What a nanobody needs to bind MacB

A lysine stood on a helix of MacB, the macrolide export ATP-binding/permease protein, with its charge right beside a hydrophobic patch of isoleucines and methionines. Our starting nanobody was modelled across this site, with CDR2 on the patch and CDR3 along the neighbouring loops.

The target sequence: MEHLIELKDVYKIYQMGDETVHALDGVSLTIDQGEFVAIVGSSGSGKSTAMNIIGCLDVPTTGTYHLGGIDVSTMDDDQQAEIRNKMLGFIFQQYNLIPKLSVLENVELPLLYAGLDAAERRERAMSSLSRVGLRDKCKNLPSQLSGGQQQRVSIARALAGNPSVILADEPTGALDSRTGREVLSFLQKLNREGDTVVLITHDNSIAVRAKRIVRLQDGRIIYDGDARDPRAVVQPEELLGDDESGFDGADAGEGAAV

The starting binder: DVQLVESGGGLVQPGGSLRLSCAASGFTISTYDMGWFRQAPGKEREFIGAIFGGGVLGYYAVSEKGRFTISRDNSKNTLYLQMNSLRPEDTAVYYCAAAGRPAKGPSSTEEYDYWGQGTLVTVSS

The two are predicted to dock like this:
Amino acid sequence: MEHLIELKDVYKIYQMGDETVHALDGVSLTIDQGEFVAIVGSSGSGKSTAMNIIGCLDVPTTGTYHLGGIDVSTMDDDQQAEIRNKMLGFIFQQYNLIPKLSVLENVELPLLYAGLDAAERRERAMSSLSRVGLRDKCKNLPSQLSGGQQQRVSIARALAGNPSVILADEPTGALDSRTGREVLSFLQKLNREGDTVVLITHDNSIAVRAKRIVRLQDGRIIYDGDARDPRAVVQPEELLGDDESGFDGADAGEGAAV
Amino acid sequence: DVQLVESGGGLVQPGGSLRLSCAASGFTISTYDMGWFRQAPGKEREFIGAIFGGGVLGYYAVSEKGRFTISRDNSKNTLYLQMNSLRPEDTAVYYCAAAGRPAKGPSSTEEYDYWGQGTLVTVSS
């Protein structure tokens, strides 16, 4: 069985004058179709670099990346652009909607490159808008929408091309807590319907909405497992013993409480 | 009325080459995601490569290591698979497939709505 996402010994190394920065320092990760995975880390952890590589916005320095059984680690810019358009759906913190385009026109963008005629593009885009409950806003401009509605438009855009993977980069970072929970609940619903969702965040309270957490620190994976395991949200510097064998006393409540 | 008909299979010696054709009718192949697959005896259908609707670039399974090339002739509504440096393990029935809407993943057989009946390639001395 081939994995949907397969990173194998991935390094991303930048030369900054005399300094060498290992933004990713030997990352191996597999994600299968239908998973809901949160990639979590603080600033400088490598999570943005991992997102760029998984999102085909950049290539590894060394190592391999296979997406849907295709080796994408050596692609040029044109190949990367086509793969991004066909296989990936992006949800960004700042929505990245084009302000001068209507809601419908924004959602149609991934379909322009699929070779579909205008009627088919419109129909698919309207269907995607129906999934997020914004069909009646199709003629509006982004500036006429709340932040939560704008994020739902960006979700509809991500879905329109029928992507293999939905990548959500801090999708609630510009939203109040109530609206943010609604967006996260919708991502959970997409996953229950069979979509593969990869969520990138620094916030543990958001990450626990996924089924699996992959935690990065200093360009390395330091945890990969069930999001409900108490170890999934413990900061590396906290005193959580590997199995609480020393009876430190707090193991059972940490995954649920803080 | 959508049909895909593969041709060009046959017996070839190891190290040889073959070009398979997939003639499409009932739709315009330039607007569809198109794929090549193969099935060896007793094995599951295996992804070979794809070309996306609206695109001109071929994308290949990592196992092919540059031996195969997918191309499309829109004037003949025909998809091709050029296979070079053939080996006995390439012996299989080769299928072309089309997705009537953007495929979720080009390597997943369930994303393709239409399939040809296949053409047998045998690589043997």

Every structure and outcome here was predicted by computer, and none was checked at the bench. Residues are numbered sequentially along each chain, not by an antibody scheme, which makes that target lysine K86.

Design 1. We began with Y59K, in CDR2. The binder's tyrosine had rested against target I70, M75, E82 and I83 and hydrogen-bonded to E82. The computed result was far weaker binding. No reliable pose emerged, perhaps because a flexible, charged lysine could not cover the hydrophobic patch as a ring did.

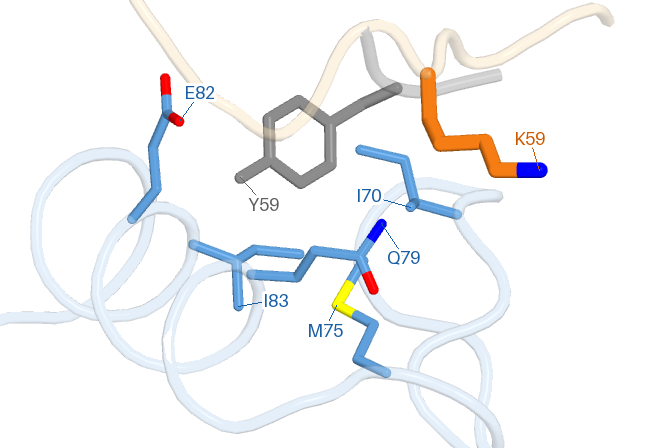
Y59K, with the old side chain gray, the new one orange, and target I70, M75, Q79, E82 and I83 blue. These views use one predicted model apiece and draw its polar contacts as dashes; the text counts only contacts that most of the models share.

Design 2. P106I replaced a CDR3 proline that lay against target M87. This binder roughly matched the start in predicted binding, and the swap was not kept. Isoleucine met target I70 and binder F52 picked up M87, but binder D33 lost its salt bridge to K86, so gains and losses may have cancelled.

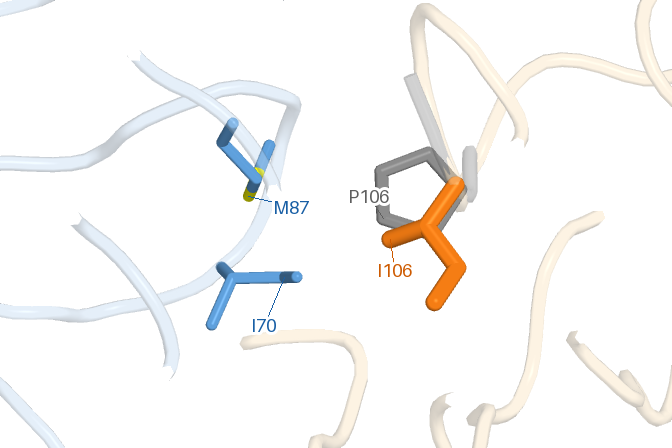
P106I beside target I70 and M87.

Design 3. Next came K104M, in CDR3. The lysine had touched target N162 and P163, hydrogen-bonded through its backbone to S164, and formed a salt bridge with D195. The swap left a far weaker predicted binder. It had no dependable pose, plausibly in part because neutral methionine could not pair with the aspartate.

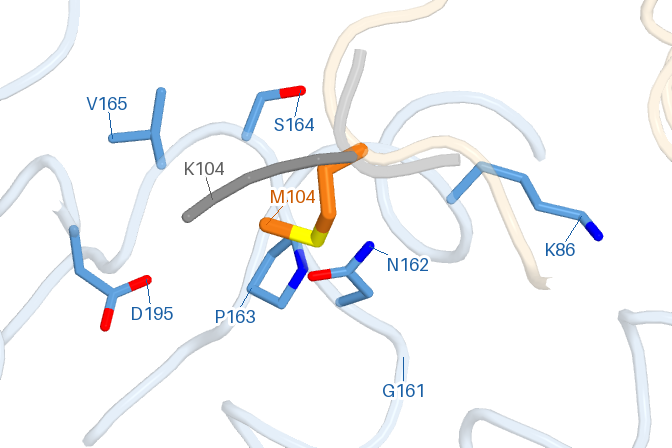
K104M laid onto the earlier design's pose, near target N162, P163, S164 and D195.

Design 4. G105L changed a CDR3 glycine that only grazed target S164. The variant was predicted to engage MacB more strongly than the start, and became the best design so far. Leucine settled against target G68, probably adding buried surface. Framework contacts shifted too: binder Y60 gained a backbone hydrogen bond with target D71, while binder V62 lost its bond with G69.

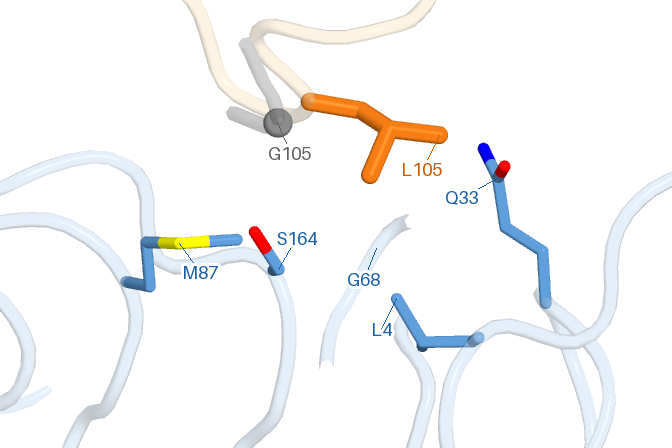
G105L among target L4, Q33, G68, M87 and S164.

Design 5. With L105 carried forward, K104H replaced the binder lysine paired with target D195. Binding was computed to be far weaker. The complex could not be placed with confidence; histidine, shorter and mostly neutral, was presumably a poor partner for that acid.

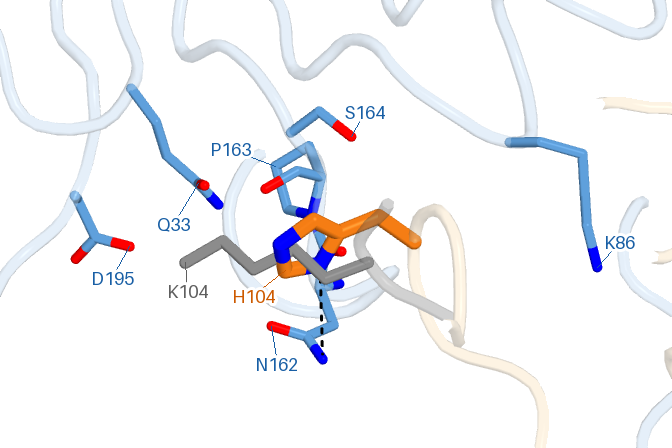
K104H near target N162, P163, S164 and D195.

Design 6. F52L altered the CDR2 ring lying against target E82, I83 and K86. In the prediction, this binder fell far short of the best design so far. No convincing pose was found, suggesting that leucine, though hydrophobic, lacked the broad face this helix needed.

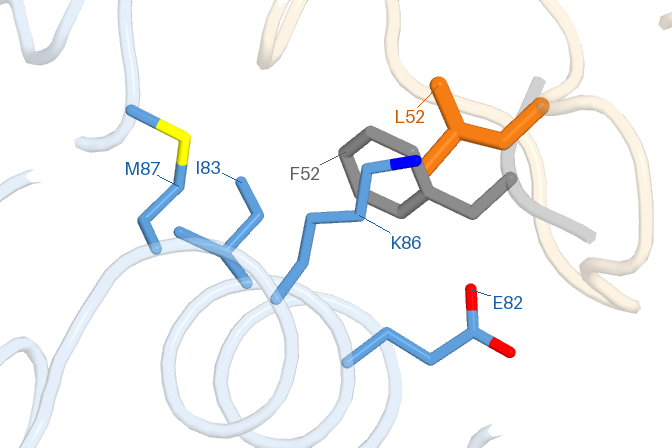
F52L beside target E82, I83, K86 and M87.

Design 7. V56I enlarged a CDR2 valine that merely brushed target E82. It left the binder about equally good by prediction, and valine stayed. Isoleucine hardly reached E82 either, so the extra carbon probably had little to do. Elsewhere, binder P102 gained contact with target R124.

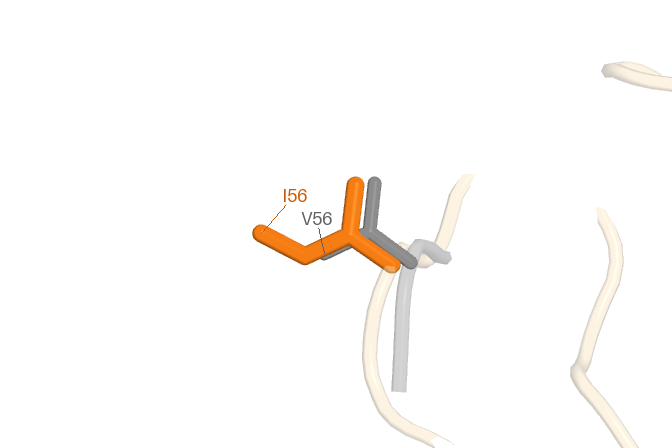
V56I, with no target residue close enough to draw.

Design 8. S107Y replaced a CDR3 serine hydrogen-bonded to the backbone of target G68. The modelled variant engaged MacB far less strongly than the best design so far. Tyrosine touched target E2, L4 and G68, but the serine's bond was gone, as was the bond between binder Y60 and target D71. Accommodating the rigid ring may have disturbed the wider fit.

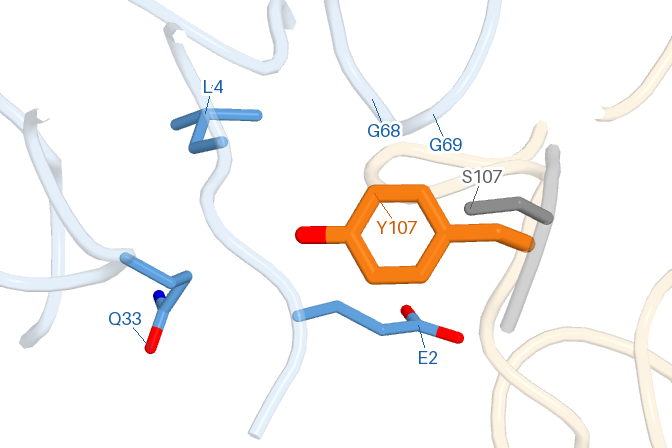
S107Y near target E2, L4, Q33, G68 and G69.

Design 9. G53S and S107R came together. The CDR2 glycine had skimmed target K86 and A114, and the CDR3 serine had bonded to G68. The calculation gave tighter binding, and both swaps were kept. Binder S53 hydrogen-bonded to the target backbone at A114, and R107 did so at E2 and H3. Either might have helped, but their effects could not be separated.

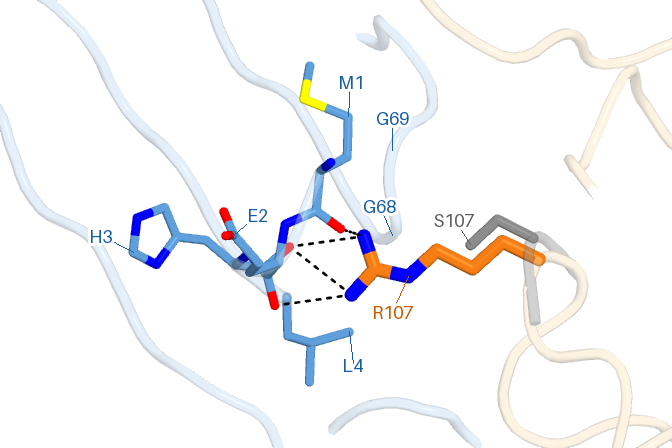
S107R near target E2, H3, G68 and G69.

Design 10. F52W and Y59N changed neighbouring CDR2 rings. F52 had touched target I83 and K86, while Y59 had covered the hydrophobic patch and hydrogen-bonded to Q79 and E82. This binder was predicted to perform far below the best design so far. It found no reliable pose. Tryptophan may have crowded the helix, or asparagine left the patch bare; neither was tried alone.

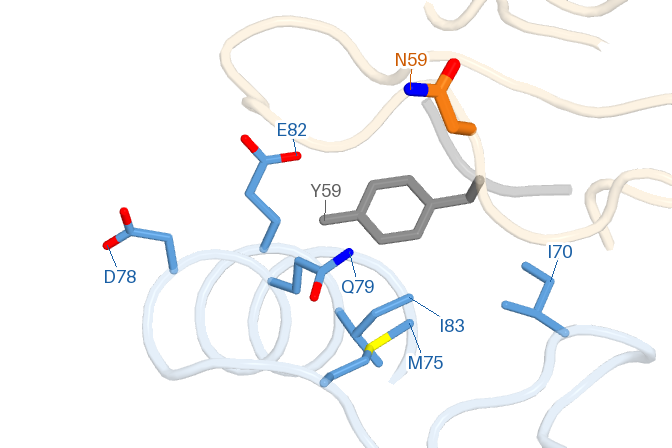
Y59N laid onto the earlier design's pose, near target I70, M75, E82 and I83.

Design 11. D33E lengthened the CDR1 acid paired with target K86, while F52L removed the ring against I83 and K86. Together they left a far weaker predicted binder. Its pose was uncertain. Since F52L had been damaging alone, this said little about the glutamate.

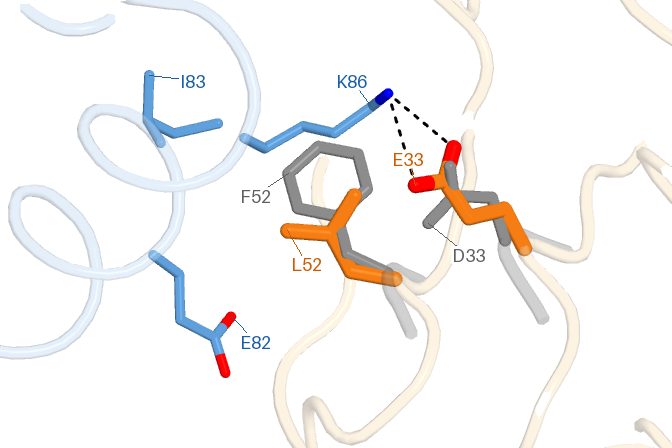
F52L and D33E beside target E82, I83 and K86.

Design 12. K104R exchanged the binder lysine contacting target N162, S164 and D195 for another positive residue. The variant was expected to engage MacB far less strongly than the best design so far. Arginine kept the salt bridge and added hydrogen bonds to N162 and P163, so local contacts did not explain the drop. Its bulkier tip may have shifted the binder, whose V56 and G100 lost backbone bonds to target E82 and R124.

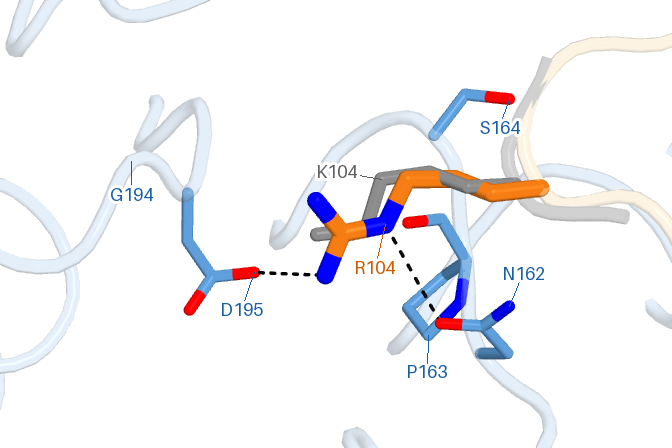
K104R near target N162, P163, S164 and D195.

Design 13. F52L was made alone on the current binder, again removing the ring against target I83 and K86. Computed binding was far weaker. No trustworthy pose appeared, which supported the idea that this spot needed a flat aromatic face.

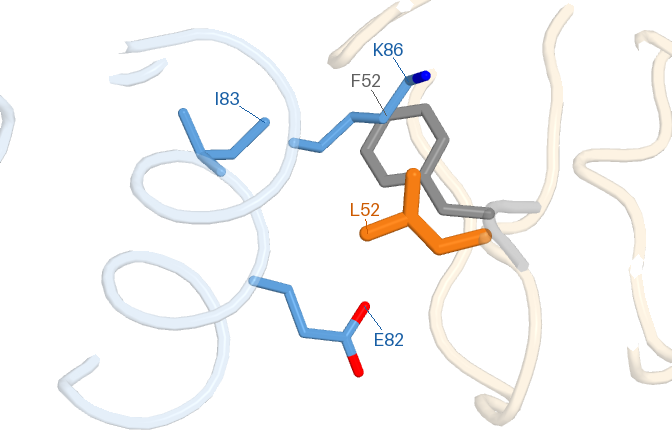
F52L laid onto the earlier design's pose, beside target E82, I83 and K86.

Design 14. P106Y replaced the CDR3 proline, by now only lightly touching target K86, M87 and S164. This binder outperformed the best design so far in predicted binding and took its place. Y106 lay against target I70 and M87 and made a backbone hydrogen bond with G68. Binder F47 and F52 also reached I70, although S53 lost its bond to A114. The ring probably filled out the hydrophobic cluster better than isoleucine had in the starting binder.

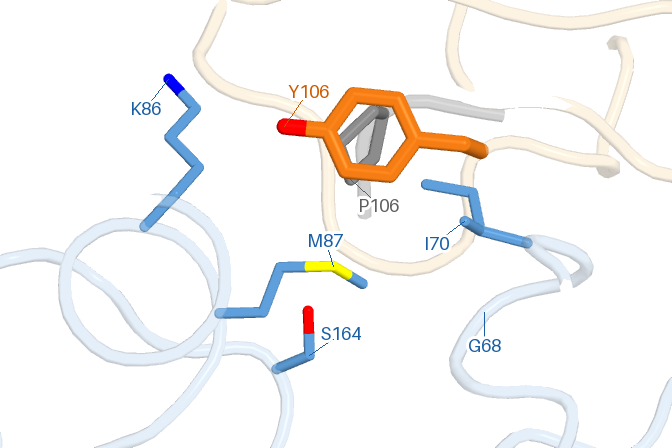
P106Y among target G68, I70, K86, M87 and S164.

Design 15. S108R replaced a CDR3 serine hydrogen-bonded to target E2. The swap left the binder far weaker in the model. Arginine did not pair with that glutamate and scarcely reached target Q33, while binder F47 and F52 both lost I70. The long side chain may have nudged the binder away from the patch.

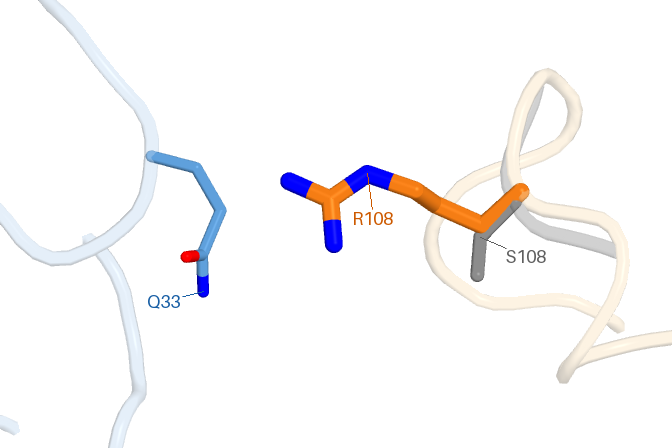
S108R near target Q33, with the old binder laid onto the new pose.

Design 16. R107A trimmed the CDR3 arginine, which now lay against target G68 and G69 and shared a backbone hydrogen bond with G68. The variant was predicted to engage MacB more strongly than the best design so far, and was kept. Alanine preserved that bond. Arginine had already lost its bonds to target E2 and H3, so shedding a flexible, charged side chain may have helped, though no new contact explained the gain.

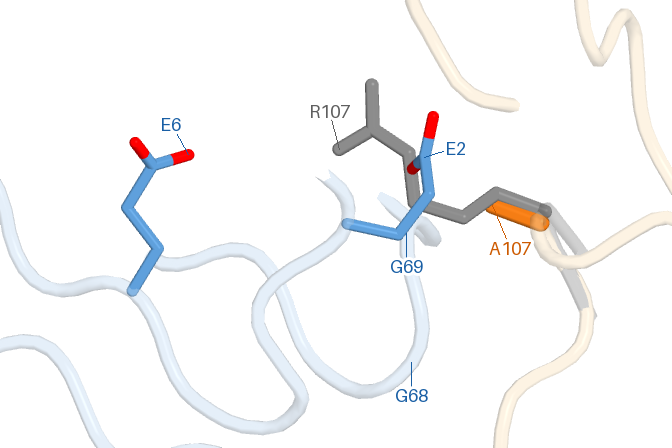
R107A near target E2, E6, G68 and G69.

That last design was the best overall. It carried G53S, G105L, P106Y and S107A relative to the start, and was predicted to bind far better.

The final binder: DVQLVESGGGLVQPGGSLRLSCAASGFTISTYDMGWFRQAPGKEREFIGAIFSGGVLGYYAVSEKGRFTISRDNSKNTLYLQMNSLRPEDTAVYYCAAAGRPAKLYASTEEYDYWGQGTLVTVSS

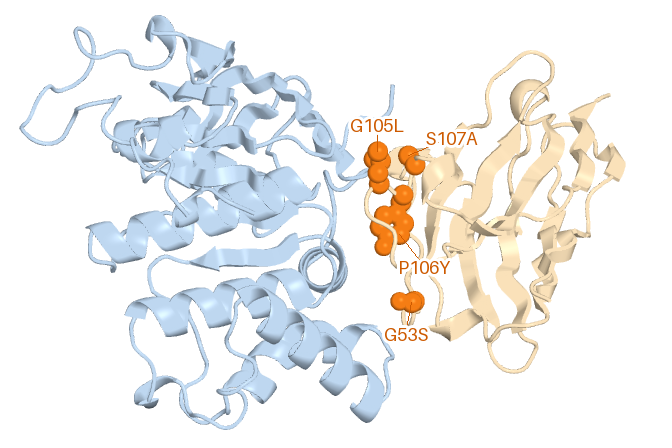
The whole final complex, with the target pale blue, the binder pale orange, and side chains that differ from the start as orange spheres.

So what did MacB want from a binder? The predictions favored aromatic rings over target I70, M75, I83 and M87, supplied by binder F52, Y59 and Y106, with framework F47 alongside. They favored lysine specifically at binder position 104, facing target D195. Binder D33 paired with K86 and S53 hydrogen-bonded to it, though neither contribution was isolated. Around target G68, the preferred binder had leucine at 105 and a small residue at 107, with the backbones of 106 and 107 making the hydrogen bonds.

The swaps to avoid, by these predictions, were leucine at 52, lysine at 59, tyrosine at 107, arginine at 108, and methionine, histidine or even arginine at 104. Keeping a charge or a hydrophobic character was not enough here; the side chain apparently needed the matching shape as well.